# A nanobody against a bacterial VOC family protein

The target is a VOC family protein from bacteria.

Target sequence: MPDSICHINIPSRSLTESQDFYGSLFGWSFVPNTDSYLLFNDGEHGLGGGFTTGREPSPQAGPVIFVKVEDLEARLAMVRQLGGKVLTERLHIGAEDTGFGWWASFEDPHGNHVGLFSTNQRRGN

Starting nanobody, numbered sequentially along the chain: EVQLVESGGGVVQPGGSLRLSCVASRITYKLYLMAWYRQTPGNQRDWLATITYNGRTFYADSVKGRFTVSRDNAKNTVYLQMNSLRPEDTALYYCRDEQRGYWGQGTLVTVSS

Predicted complex (target, then binder):
């Protein structure tokens, strides 16, 4: 078995707020664990992880996770409506001719920096 | 394994209405985050609307006020009510399970006089 990432912890100031935001934004499901830790499932083939009140959110430090989505602009619109903050709108990964895909990023309501990735090119522009 | 099946497409005059349905093949399959997209020939699918399990809704600006997404969890069904249809709404319409990444087969909507 290769060495691989198997779990992600995301800092939270409120487990119920994290559940509402990420559940609405990505459709994640949740399993309570303790008063300070909430497990999440990010899909049938997802990595999985947890939200913890034991760490402070930091928008400027630590690893940044990227969530693969079908439509970057749809998710950024939802981020704004859910009380997050868009940090970076669509940018191409690498040189214009590489074709690796596109990314964007946002700050969740607690200040965590989260990335978005998509292979879908924006229509018409 | 779950299939998503769209229905309710057809031909309608400008200003008309249609209601699309998206049914999951298994009643035990929870529809956590469902969205509607549409596609015209030669283009990528465009996002239209999203609905969460508890009924919260989100819309693209191009359809806000004309389209309404809704759900019936007892029937494992998501709906798209389309009102004030325009010729530019002519497209193949898809539902997508955003949590799992599954697409339906699509249902064609044609708006023409």

All structures and binding effects described here are computed predictions, and none has been measured.

## CDR3 and the neighbouring loops

The first candidate, K30P+Q99T, scores far below the starting design. The binder's Lys30 has no steady contact to lose, whereas its Gln99 in CDR3 lies against target Gly27 and Gly43. Threonine may be too short to cover those glycines, and proline could distort CDR1. The model cannot place this candidate reliably, so its new contacts are unknown.

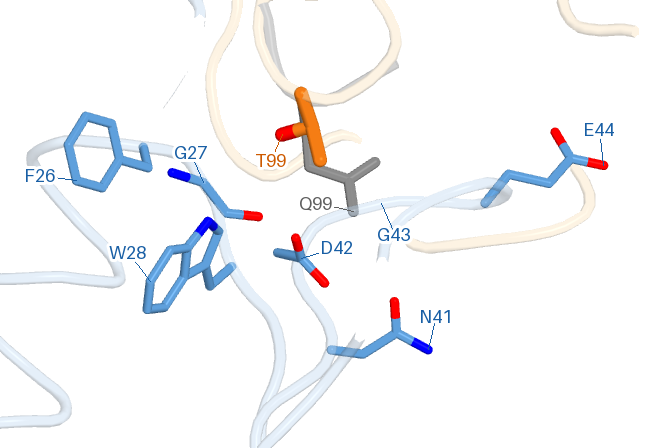
Q99T laid onto the starting pose near target Gly27 and Gly43, with the old side chain gray, the new one orange and target residues blue. Each close-up shows one of several predicted models, with close polar atoms joined by dashes; some don't hold up in repeat predictions, and the text doesn't count them.

With F58W+Y59L+E98L, predicted binding is much weaker, and again no dependable pose emerges. In the starting design, binder Phe58 rests on target Met78, Gln81 and Leu82, Tyr59 only grazes Gln81, and Glu98 forms a salt bridge with target Arg75. Leucine cannot make that bridge, and tryptophan may overfill the phenylalanine's place. Either could account for the loss.

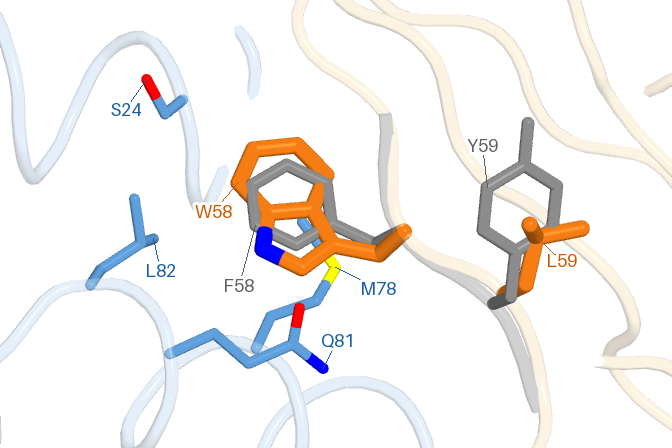
F58W and Y59L laid onto the starting pose, beside target Met78, Gln81 and Leu82.

Q99S+R100H+G101D is predicted to weaken binding sharply, leaving the binding mode unresolved. Of these CDR3 residues, only Gln99 has steady target contacts, and serine has much less reach. Aspartate at 101 also costs the loop a flexible glycine and adds negative charge on the side facing target Glu70.

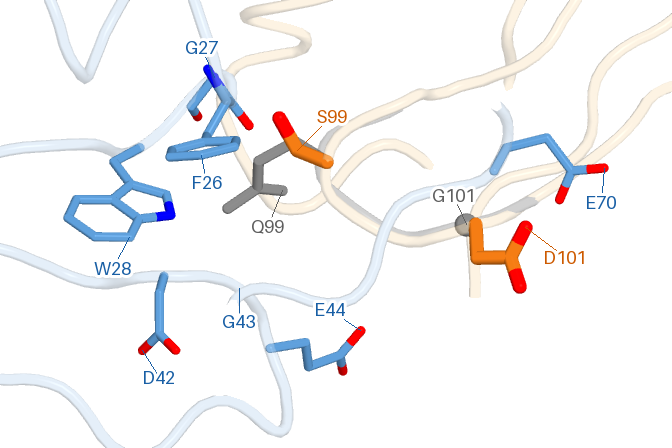
Q99S and G101D laid onto the starting pose, with target Gly27, Gly43, Glu44 and Glu70.

Predicted affinity decreases steeply for L33Y+Y102F. Binder Leu33 sits against target Phe26 and Gly27, where a tyrosine ring may not fit. Phenylalanine at 102 lacks the hydroxyl that lets Tyr102 hydrogen-bond to target Glu44. With no trustworthy structure of this complex, both explanations remain conjecture.

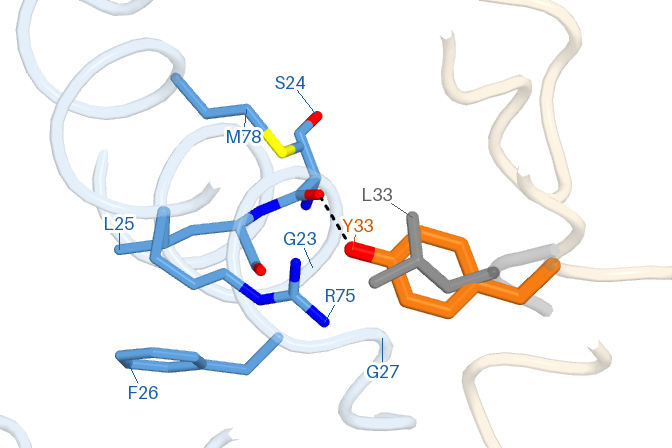
L33Y beside target Phe26 and Gly27.

## The edges of the interface

Y32S+R56K+Y102W is predicted to strengthen binding and becomes the running best. Binder Ser32 gives up the tyrosine's packing on target Gly27 and Ser29. Lys56 still touches target Leu82 but drops the arginine's salt bridge to Asp20, and Trp102 loses the hydrogen bond to target Glu44. The one gain is elsewhere, as the binder's framework Trp47 reaches target Ala77.

A list made mostly of losses does not explain the improvement, but it does show that these contacts are dispensable here. In hindsight, that makes Leu33 the likelier source of trouble in L33Y+Y102F.

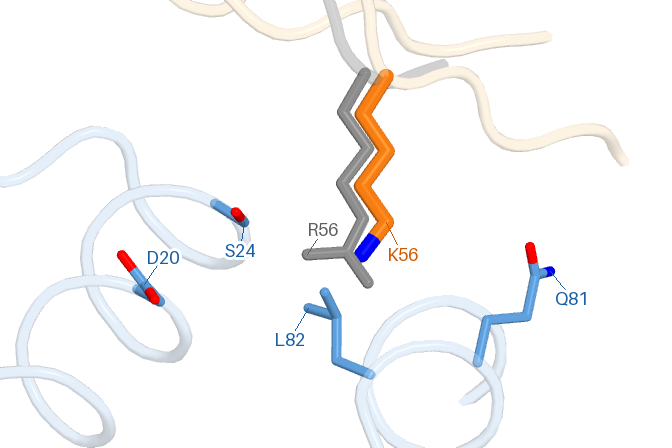
R56K near target Asp20 and Leu82.

Q99T+G101D+W102Y scores far below the running best and has no settled pose. Restoring binder Tyr102, in place of a tryptophan with no steady contact, does not rescue the other changes. Gln99, which still lies against target Gly27, is shortened again, and the loop again trades glycine for an acid.

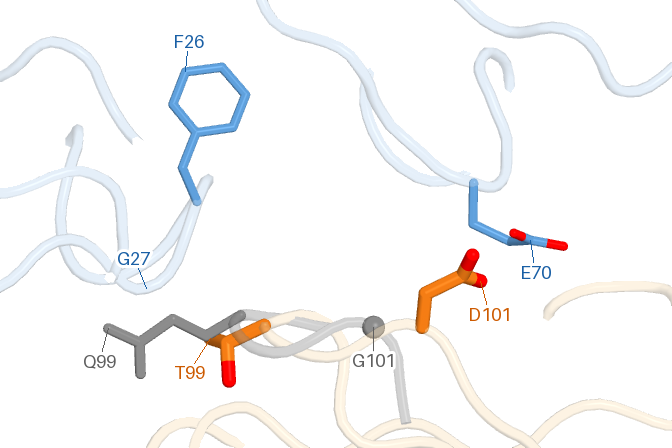
Q99T and G101D near target Phe26, Gly27 and Glu70.

For F58L+R96H, predicted binding is weaker, and the placement is uncertain. Leucine keeps binder position 58 hydrophobic but offers no flat ring to target Met78, Gln81 and Leu82. Histidine, shorter than arginine and mostly neutral, is unlikely to keep the salt bridge from binder Arg96 to target Glu70. This candidate cannot tell us which matters more.

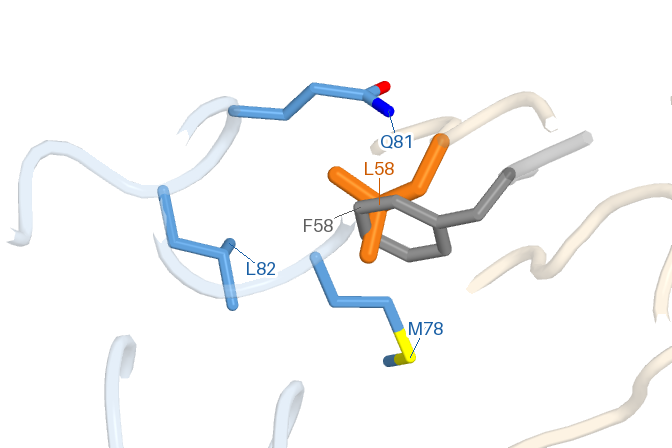
F58L against target Met78, Gln81 and Leu82.

S32Y+F58Y+Q99T brings a large decrease in predicted affinity, with no reliable docking. Tyrosine at binder position 32, replacing a serine that makes no steady contact, was compatible with the starting pose. Suspicion therefore falls on the hydroxyl added at 58, beside the target's Met78 and Leu82, and on the loss of Gln99 from target Gly27.

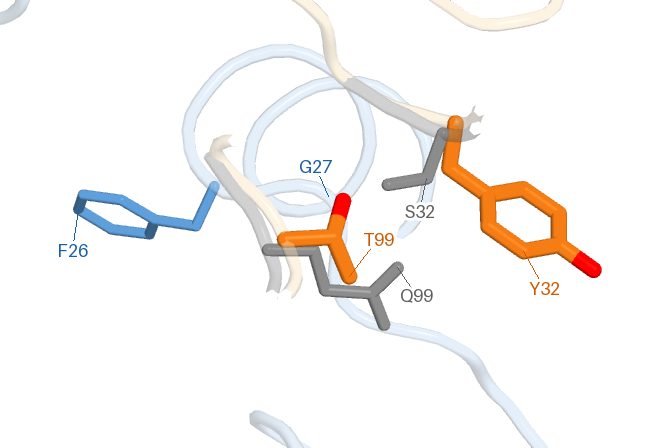
Q99T and S32Y laid onto the running best's pose, near target Phe26 and Gly27.

## CDR2 and the base of CDR3

T52V+R96G scores far above the running best and takes its place. Binder Val52 packs on target Ser24 just as threonine did, with a methyl replacing the hydroxyl. Gly96 abandons both the packing and the salt bridge with target Glu70, and the nanobody shifts on the target.

In the new pose, binder Tyr37 leaves target Glu70, hydrogen-bonds to Asp71 and packs on Arg123. Binder Arg45 gains a main-chain hydrogen bond with target Gly124. Binder Leu33 moves off target Phe26 and Gly27 and lies on Arg75 and Met78, while Gln99 now hydrogen-bonds to the backbone of target Phe26.

Removing the long arginine may give the nanobody room to settle. In the starting design it also lay close to the like-charged target Arg75. Valine may contribute too, since neither change is tested alone. Either way, the Glu70 salt bridge is not required, which points toward Phe58 as the costlier loss in F58L+R96H.

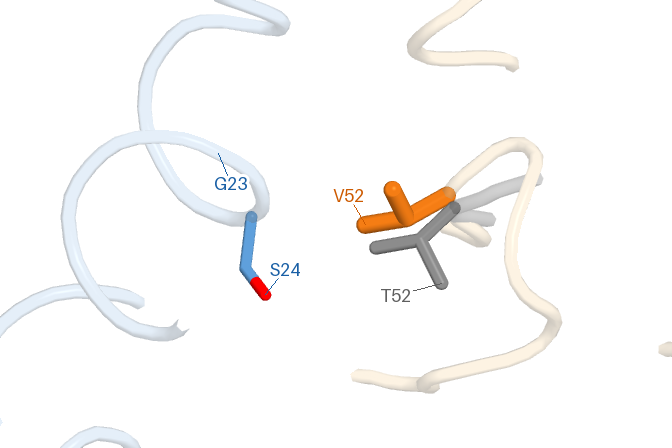
T52V beside target Gly23 and Ser24.

With Y59V+R100Y, predicted affinity decreases. Binder residue 59 hydrogen-bonds to target Gln81 through its backbone, so valine keeps that bond. Tyr100 brushes target Glu70 as lightly as the arginine did. The binder even gains packing, with Ser32 on target Gly27, Leu33 on Phe26 and Phe58 on Ser24. These contacts do not account for the decline, though losing a positive charge near Glu70 or an aromatic ring at 59 might.

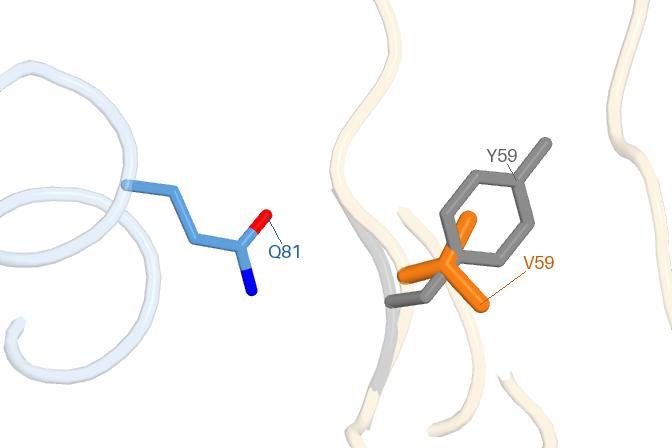
Y59V next to target Gln81.

F58R+R100K is predicted to weaken binding greatly, and the model finds no convincing pose. Lysine preserves the charge at binder position 100, which hardly touches target Glu70. Arginine at 58 is the more drastic change, putting a charged group where a ring covers target Met78, Gln81 and Leu82. It is the more plausible cause.

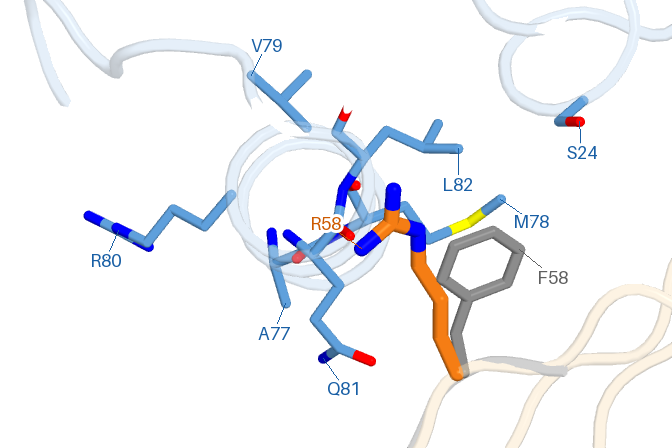
F58R laid onto the running best's pose, with target Ser24, Met78, Gln81 and Leu82.

R100I+G101N scores below the running best. Binder Ile100 loses the arginine's faint contact with target Glu70, while Asn101 packs on that glutamate more fully than glycine did. The extra contact brings no net benefit. Perhaps the loop needs glycine's backbone freedom, or the positive charge at 100 helps from a distance.

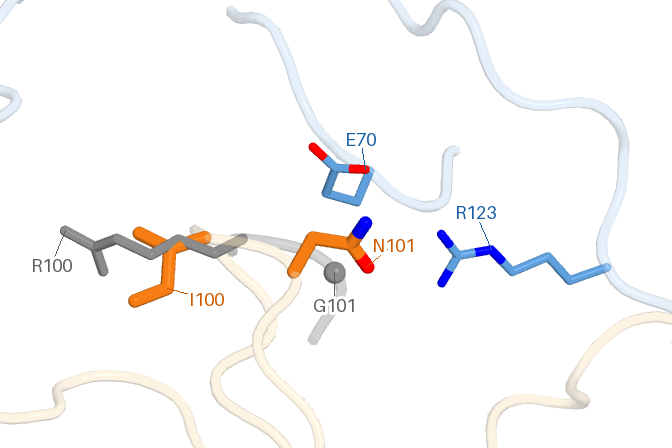
G101N and R100I near target Glu70 and Arg123.

Predicted binding is far weaker with S32V+F58Y+G101S, whose position on the target is poorly defined. The binder's Ser32 and Gly101 only skim target Gly27 and Glu70, respectively, so the main contact at stake is that of Phe58. A tyrosine hydroxyl may be hard to accommodate against target Met78 and Leu82, although stiffening CDR3 at 101 could also hurt.

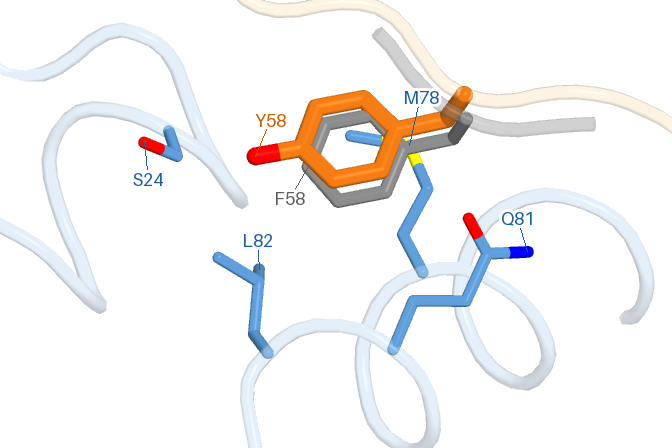
F58Y among target Ser24, Met78, Gln81 and Leu82.

## Around target Phe26 and Arg75

Q99V+G101S causes a large drop in predicted affinity. This time the pose is clear enough to read. Binder Val99 cannot make the glutamine's hydrogen bond to the backbone of target Phe26, and only grazes Phe26 and Arg75. Ser101 gains packing and a hydrogen bond with target Glu70, and binder Tyr37 packs on target Asp71, but these do not compensate. The pattern suggests that a long polar side chain at 99 and a glycine at 101 are together worth more than added contact with Glu70.

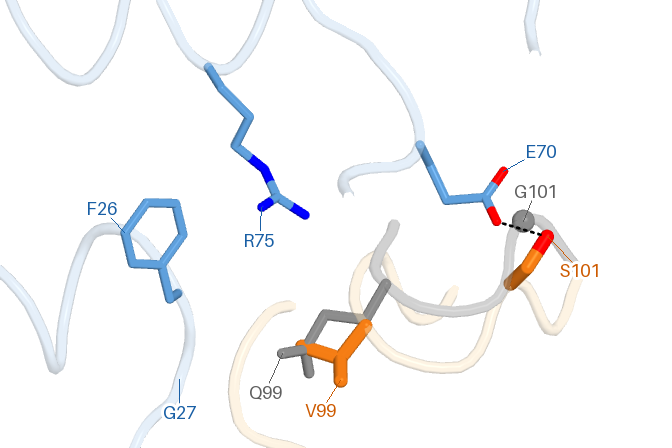
Q99V and G101S with target Phe26, Gly27, Glu70 and Arg75.

L33I+T50Q+E98D scores far below the running best and yields no reliable complex. Binder Leu33 and Thr50 both lie on target Met78, with Leu33 also against Arg75. Isoleucine branches closer to the backbone, and glutamine is longer and more polar than threonine, so either could disturb that fit. Aspartate at 98 shortens the side chain while keeping the negative charge that sits near target Asp71.

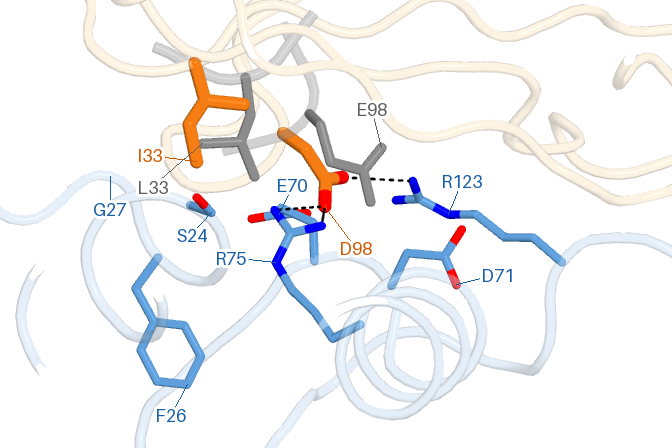
L33I and E98D with target Phe26, Asp71 and Arg75.

## The faces toward target Gly27 and Gln81

For S32A+Y59F, predicted binding is stronger, and this candidate becomes the running best. Each change removes a hydroxyl without altering that residue's contacts. Binder Ala32 still just touches target Gly27, and Phe59 keeps its backbone hydrogen bond to target Gln81. Elsewhere, the backbone of binder Glu98 gains a hydrogen bond to target Arg75. The benefit may come from a subtle settling of the loops, and cannot be assigned to either change.

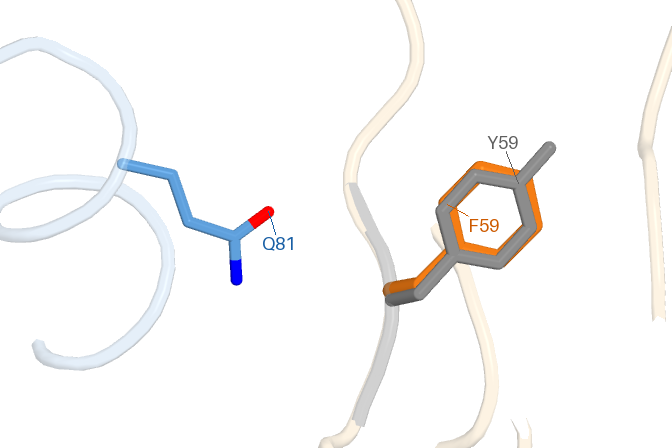
Y59F next to target Gln81.

F58Y+Q99T is predicted to weaken binding severely, with no dependable pose. Binder Phe58 by now covers target Ser24 as well as Met78, Gln81 and Leu82, and Gln99 holds the backbone of target Phe26. The added hydroxyl probably upsets the first interaction, or the shorter threonine cannot reach the second, or both. Every candidate that alters either position scores lower, though always in company with other changes.

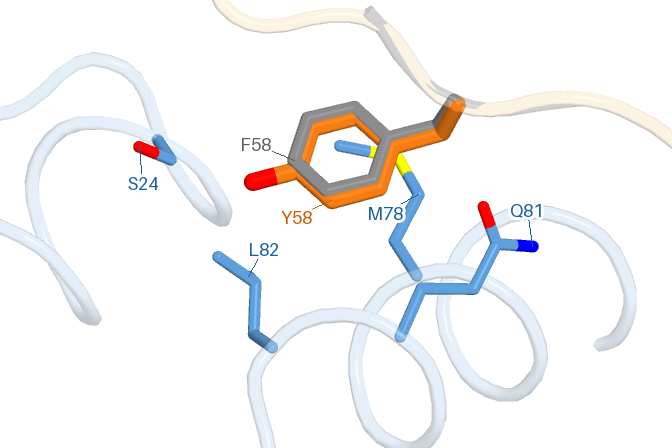
F58Y laid onto the running best's pose, among target Ser24, Met78, Gln81 and Leu82.

## The whole interface

The best design overall carries Y32A+T52V+R56K+Y59F+R96G+Y102W. Its predicted binding is much stronger than the starting nanobody's, and its interface is modelled with confidence.

Final sequence: EVQLVESGGGVVQPGGSLRLSCVASRITYKLALMAWYRQTPGNQRDWLATIVYNGKTFFADSVKGRFTVSRDNAKNTVYLQMNSLRPEDTALYYCGDEQRGWWGQGTLVTVSS

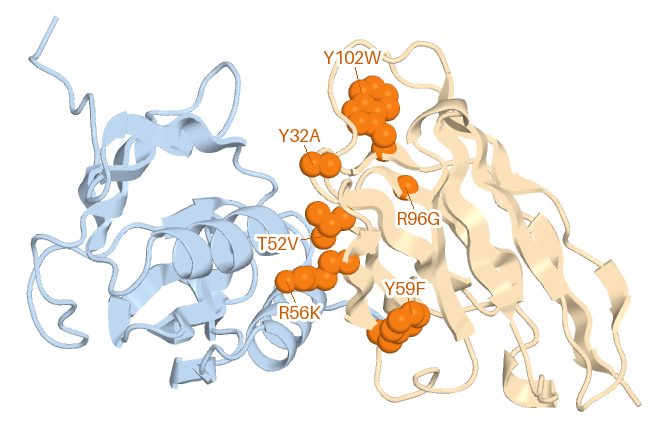
The final complex, with the target pale blue, the binder pale orange and side chains that differ from the start as orange spheres.

The predictions favor a largely nonpolar face against the target's helices. Binder Phe58 covers target Ser24, Met78, Gln81 and Leu82, and no candidate with tryptophan, leucine, tyrosine or arginine there keeps a reliable pose. Around it, the compact Thr50 and Val52 meet target Met78 and Ser24, and the broad ring of Trp47 lies on target Ala74 and Ala77.

Polar contacts border this patch. The binder's Gln99 has the length and the amide to reach the backbone of target Phe26. Its Glu98 holds target Arg75 by a salt bridge and a backbone hydrogen bond, despite the nearby Asp71, which hydrogen-bonds to binder Tyr37. Binder residue 59 binds target Gln81 through its main chain, and the better designs keep an aromatic ring there.

The predictions also favor a small residue at binder position 32, leucine at 33, glycine at 96 and 101, and arginine at 100, although each preference is inferred from combined changes. They argue against shortening residue 99, against making 58 larger or more polar, and against pursuing contacts with target Asp20, Glu44 or Glu70 for their own sake, since the design improves as it gives those up.